# Nanobody mutations against a Maricaulis MaoC-like protein

Target, a MaoC-like domain-containing protein from Maricaulis: MNRTASLERSFSQADFDAFAHVSGDNNPIHVDPEFAARTRFGQTVAHGALLCAVLRGLVEELVPGGRQIRQATQYSAPSPVDQRLRFDAEMVAENGSVARIRLQVMRLSDMVITCSGETEVEA

Starting nanobody: DVQLVESGGGLVQAGGSLGLSCAASGTDNSFNMMGWYRQAPGKQREMVATSTNTGYIEYADSAKGRFTISRDNAKNTVYLQMNSLKPEDTAVYYCNYLSRGFGREAENYWGQGTQVTVSS

Folding the sequences together gives this model.
């Protein structure tokens, strides 16, 4: 079964603030626009964990009720506030009951990959 | 291989309108972005307008309010309606097709360009 799941969305500053609140990750790069403006990022950026949470929703779509065995992600560029992102998950292999799924997040304004990785899920 | 066929360029008086079209062939159903770039003599190529096959659209500041990009996904064709043209819009207009597969380099294709000349 070579299936994909995807969605497009942006995050507002309120979304970042809410995630910071529930996660406890209040690093100013995520929640303080004036601080972020002084960094090389220029804007507040998404927590890596927030991106992974959205990607996990896609993994659940591909393998409902599956148990995640492992996940590895890399963050190659920032995902700034209010920028439209595309989230993708693709099942690339099945070996017995274990599915290997590739993960990707891309900024739509310049098609730069901001997050990439893979996960293994047991059905 | 993706091939791009542009049409609609020409000579128009200031204040006039032109419509450009670009048909892509050899494409698949992958996520992609099509758009229009332009290059005036002695200047760098610049983005004018882009549209993804999912409906996300961007315009350059110079195009906002005067130009409209639209897209027919069934025909893999992008259109640029240019109104209120000014002499500074004179340039070669290039169609661009950009797709990105999982874990792969972006595939980037350019048309040969169509001349738009706006006379006073």
């Amino acid at each position: 079964m070579n299936r994909t799941a995807s969605l497009e969305r942006s995050f507002s500053q309120a979304d970042f603030d809410a995630f910071a609140h529930v996660s406890g990750d209040n690093n100013p790069i995520h929640v303080d626009p004036e601080f972020a403006a002084r960094t090389r990022f220029g804007q507040t950026v998404a927590h890596g964990a927030l991106l992974c949470a959205v990607l996990r929703g896609l993994v659940e779509e591909l393998v409902p009720g599956g148990r995640q065995i492992r996940q590895a992600t890399q963050y190659s560029a920032p995902s700034p506030v209010d920028q439209r992102l595309r989230f993708d998950a693709e099942m690339v292999a099945e070996n017995g009951s274990v599915a290997r799924i590739r993960l990707q997040v891309m900024r739509l304004s310049d098609m730069v990959i901001t997050c990439s990785g893979e996960t293994e899920v047991e059905a | 291989d993706v091939q791009l066929v542009e049409s609609g360029g020409g000579l128009v008086q200031a204040g006039g309108s032109l419509g450009l079209s670009c048909a892509a062939s050899g494409t698949d159903n992958s996520f992609n972005m099509m758009g229009w770039y332009r290059q005036a003599p002695g200047k760098q190529r610049e983005m004018v307008a882009t549209s993804t096959n999912t409906g996300y659209i961007e315009y350059a500041d110079s195009a906002k309010g005067r130009f409209t990009i639209s897209r027919d996904n069934a025909k893999n064709t992008v259109y640029l309606q240019m109104n209120s043209l000014k002499p500074e819009d004179t340039a070669v207009y290039y169609c661009n097709y950009l797709s990105r597969g999982f874990g792969r380099e972006a595939e980037n294709y350019w048309g040969q360009g169509t001349q738009v000349t706006v006379s006073s």

The site spans target strand residues E8, R86, D88, E90, R102–Q104, M106 and M111–I113, and loop residues R84 and L108–D110. Both chains are numbered sequentially, without antibody numbering conventions.

Nothing here is measured in a laboratory: the structures are predicted, and a model's interface score decides each outcome. Each candidate is built on and compared with the reference, the best design so far. Mutations always refer to the nanobody.

## F102M

F102 in CDR3 lies against target D88, A89, E90, R102, L103 and Q104. Methionine here is predicted to improve binding, and the candidate becomes the reference. It keeps every partner except A89, so a flexible chain may fit this strand surface better than a rigid ring.

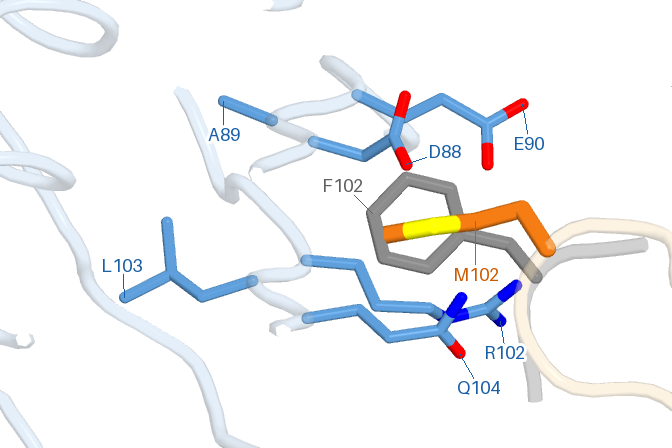
F102M beside target D88–E90 and R102–Q104, with the old side chain gray, the new one orange and the target blue. Here and below, any dashes link polar atoms that lie close in one sampled model; a bond that most other predictions lack is treated as absent in the text.

## M33I

M33 in CDR1 packs against target M111. With isoleucine, predicted affinity decreases. The contact survives, so the cause is unclear, though branching near the backbone may fit poorly.

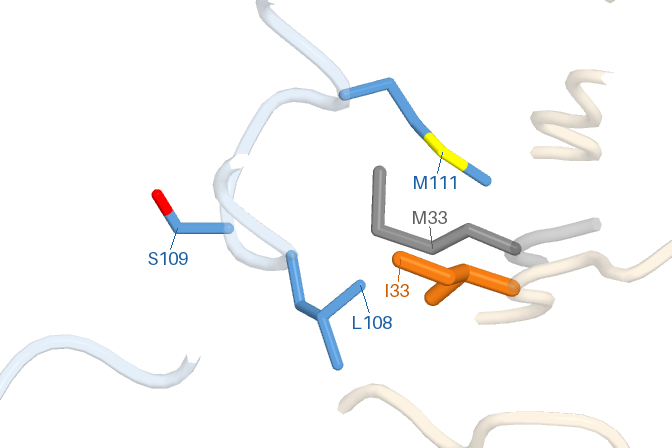
M33I with target L108, S109 and M111.

## M33D

Aspartate next replaces the same M33, the partner of target M111. It is predicted to impair binding severely, and no reliable complex emerges. A short, negatively charged side chain is probably a poor cover for the target's methionine.

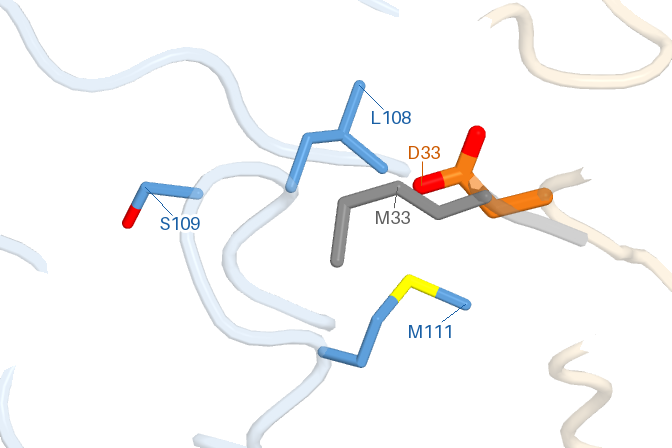
M33D with target L108, S109 and M111.

## R100Y

R100 in CDR3 rests on target M106 and I113 and hydrogen-bonds to the backbone of M111. Tyrosine is inferior by the score. It preserves the packing but loses the hydrogen bond, the likely cost, and nanobody E58 also leaves target S109.

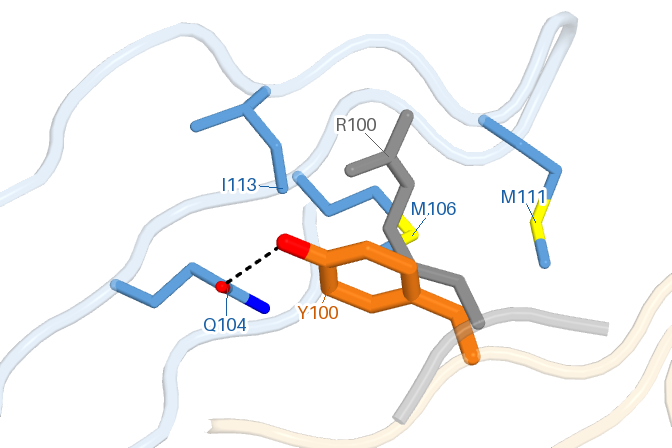
R100Y with target Q104, M106, M111 and I113.

## Y56Q+M102T

Y56 in CDR2 contacts target R84 and L108, while M102 meets target D88, E90 and R102–Q104. Predicted affinity decreases sharply, and the model cannot place the nanobody with confidence. Both replacements remove nonpolar surface, but their effects cannot be separated.

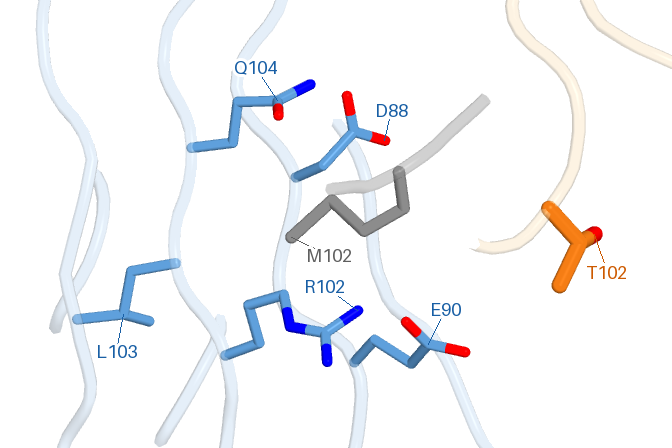
M102T, with the variant laid onto the earlier design's pose, near target D88, E90 and R102–Q104.

## R100L

Leucine replaces R100, which touches target M106, I113 and the M111 backbone. The candidate is far inferior by the score and has no dependable pose. Leucine's side chain cannot hydrogen-bond and is shorter than tyrosine's, so it may sacrifice packing as well.

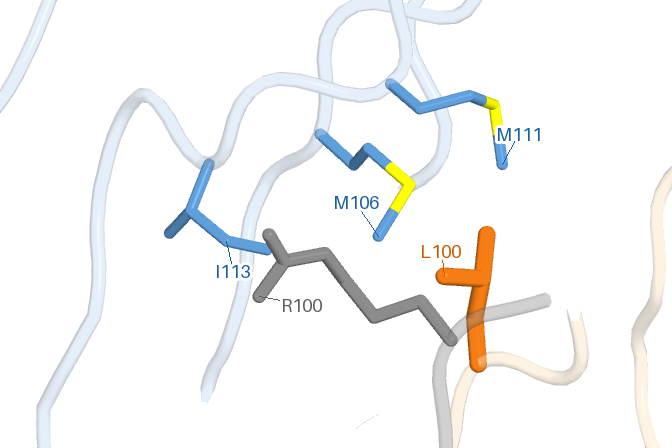
R100L with target M106, M111 and I113.

## F31V+L98M

F31 in CDR1 covers target R86, M106, L108 and M111, and L98 in CDR3 also meets M111. The pair is predicted to boost binding, and both mutations enter the reference. V31 keeps all its partners but L108, and M98 stays on M111. A smaller residue and a more flexible one may settle better around that methionine, though neither can be credited alone.

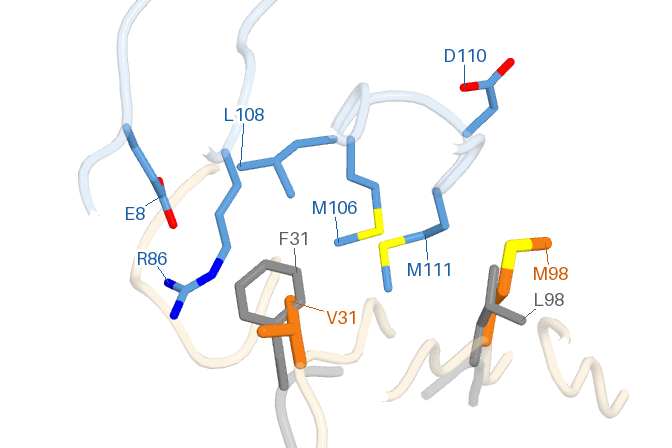
F31V+L98M with target E8, R86, M106, L108, D110 and M111.

## M33K

Lysine takes the place of M33, which packs on target M111. Predicted affinity increases, and the mutation is carried forward. K33 retains M111, packs against target S109 and hydrogen-bonds to its backbone. Lysine probably succeeds by combining a long, unbranched stem like methionine's with a tip that donates hydrogen bonds.

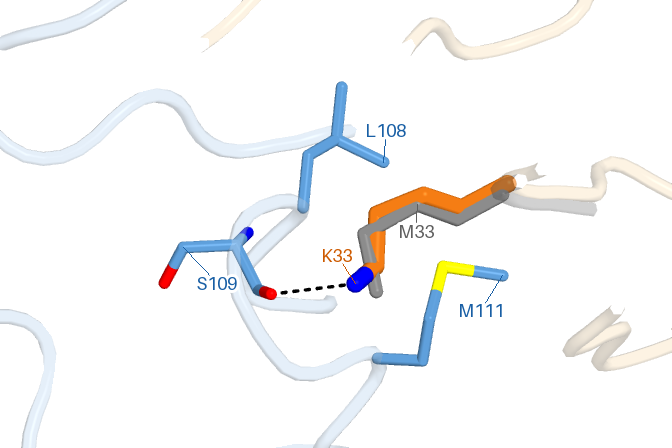
M33K with target L108, S109 and M111.

## M98Y+G103T

In CDR3, M98 touches target M111, and G103 makes a backbone hydrogen bond to target Q104. The combination is predicted to diminish binding greatly. Y98 still meets M111, but T103 only grazes target R102 and Q104, losing the hydrogen bond, and nanobody E58 parts from target S109. A bulky ring or a branch beside the backbone could displace the loop; either mutation may be responsible.

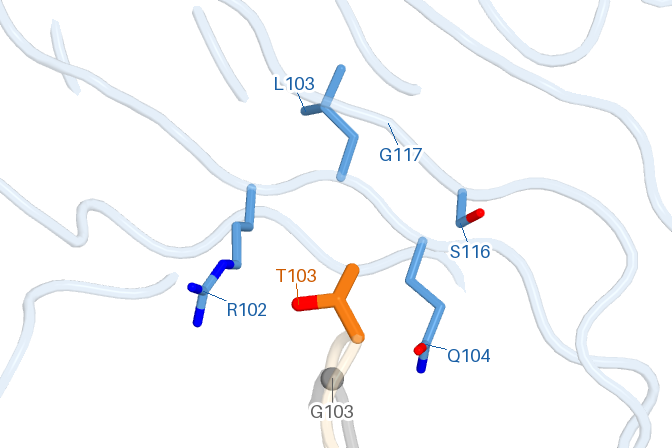
G103T with target R102–Q104, S116 and G117.

## Y56L

Y56, which lies against target R84 and L108, becomes leucine. This candidate is much inferior by the score. L56 touches both residues, although nanobody K33 loses target M111. Nonpolar contact alone seems insufficient, perhaps because a flat aromatic ring stacks better against arginine.

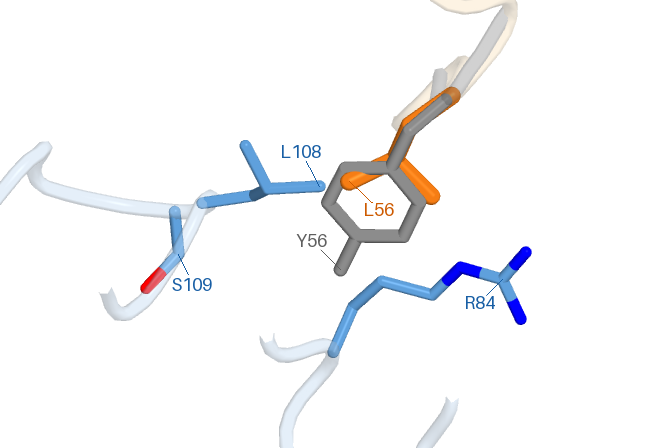
Y56L with target R84, L108 and S109.

## G101R

G101 in CDR3 only brushes target Q104. Arginine here is predicted to impair binding heavily. It finds no stable partner, and contacts shift elsewhere. Nanobody V31 trades target R86 for L108, T54 trades its hydrogen bond to E8 for a backbone bond with R84, Y56 gains S109, and K33 loses M111. Glycine may permit a loop shape that positions the rest of the nanobody.

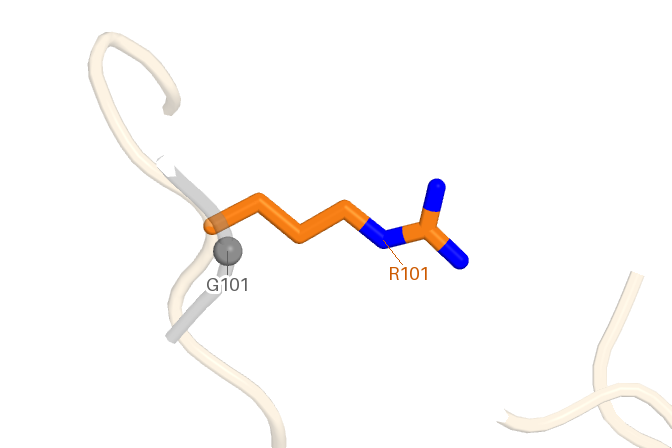
G101R, with no target residue close enough to be drawn.

## M98E+G103Q

These mutations replace M98, on target M111, and G103, whose backbone bonds to target Q104. Predicted affinity decreases steeply. Q103 keeps that bond, packs on target R102 and S116, and hydrogen-bonds to the backbones of target L103 and G117. However, E98 scarcely reaches M111, and nanobody K33, T54 and E58 lose target M111, E8 and S109, respectively. V31 and T54 gain target L108, and T54 bonds to R84. Uncovering M111 may outweigh the added contacts, but neither mutation is isolated.

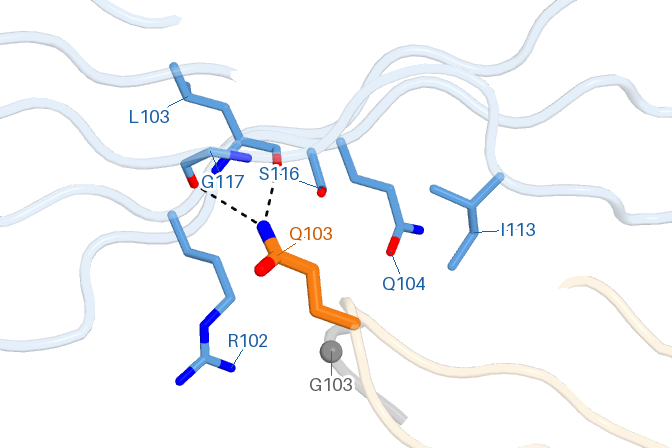
G103Q with target R102–Q104, I113, S116 and G117.

## M102E

In the current reference, M102 packs against target D88, R102 and Q104. Glutamate is predicted to diminish binding. It forms a salt bridge with target R102 but sits near the like charge of target E90. Nanobody M98 gains target D110, while V31 loses M106 and G103 loses its bond to Q104. Repulsion and lost contacts probably outweigh the salt bridge.

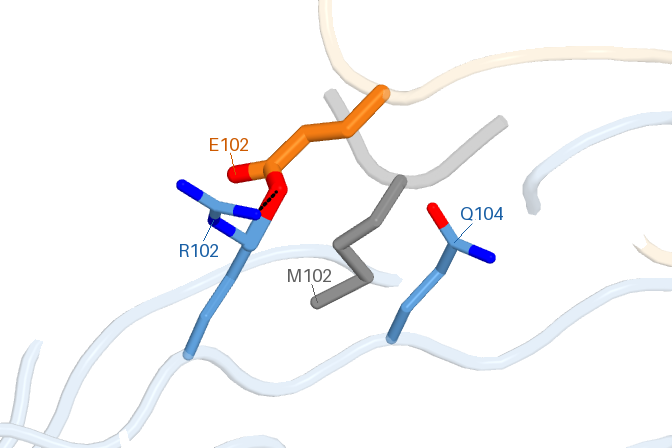
M102E near target R102 and Q104, with the old binder laid onto the new pose.

## G103L

Leucine alone replaces G103, the backbone partner of target Q104. Predicted affinity is essentially unchanged, so the reference keeps glycine. The leucine preserves the hydrogen bond and adds packing on target R102. This position evidently has room for a side chain, though the extra contact brings no clear benefit.

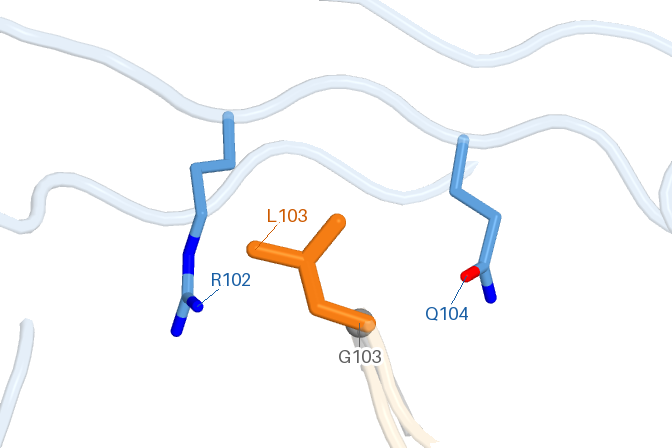
G103L with target R102 and Q104.

## Y56R

Arginine replaces Y56 beside target R84 and L108. It is predicted to impair binding drastically, leaving the pose unresolved. Losing the aromatic ring is a likely cause, possibly compounded by repulsion from R84.

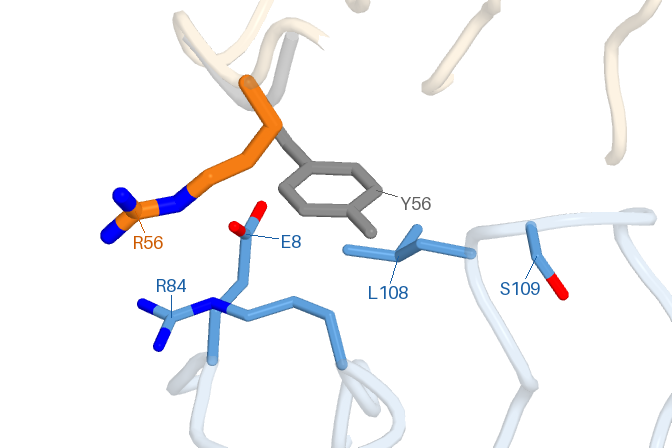
Y56R with target E8, R84, L108 and S109.

## Y56E

Glutamate is placed at the same site, where Y56 meets target R84 and L108. Predicted affinity decreases by a wide margin. E56 forms a salt bridge with R84 but gives up L108, while nanobody K33 loses target M111 and E58 loses S109. Complementary charge apparently cannot replace the ring's packing.

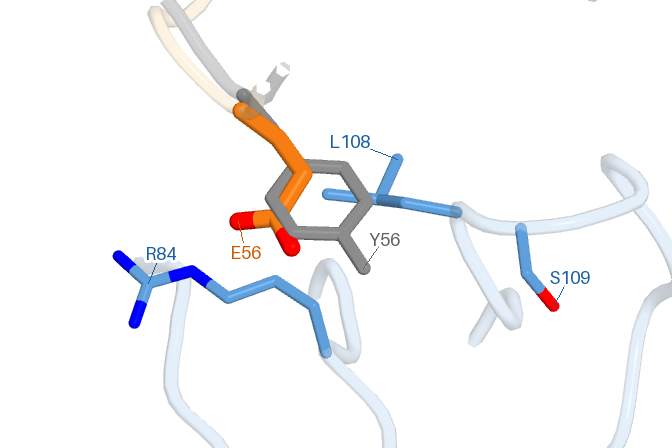
Y56E with target R84, L108 and S109.

## Final design and site preferences

The best design carries F31V+K33-forming M33K+L98M+F102M. It is far superior to the start by the score, and its predicted interface is confident.

Final nanobody: DVQLVESGGGLVQAGGSLGLSCAASGTDNSVNKMGWYRQAPGKQREMVATSTNTGYIEYADSAKGRFTISRDNAKNTVYLQMNSLKPEDTAVYYCNYMSRGMGREAENYWGQGTQVTVSS

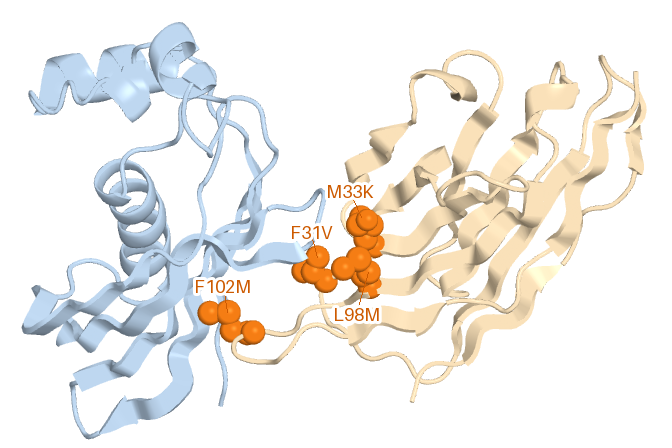
The whole final complex, with the target pale blue, the nanobody pale orange and side chains that differ from the start as orange spheres.

The predictions favor surrounding target M111 with nanobody positions 31, 33, 98 and 100. Valine at 31 and methionine at 98 are favored as a pair. Positions 33 and 100 prefer long side chains that both pack and hydrogen-bond to the target backbone: lysine reaching S109, and arginine reaching M111 across M106 and I113.

In CDR2, the predictions favor tyrosine at 56 against target R84 and L108, flanked by T54 on target E8 and E58 on target S109. In CDR3, they favor glycine at 101, a neutral, flexible methionine at 102, and glycine or leucine at 103, keeping the backbone bond to target Q104.

They disfavor isoleucine or aspartate at 33, nonaromatic replacements at 56, side chains that drop the backbone bond at 100, arginine at 101 and glutamate at 102. At both 56 and 102, exchanging packing for a salt bridge lowers predicted affinity.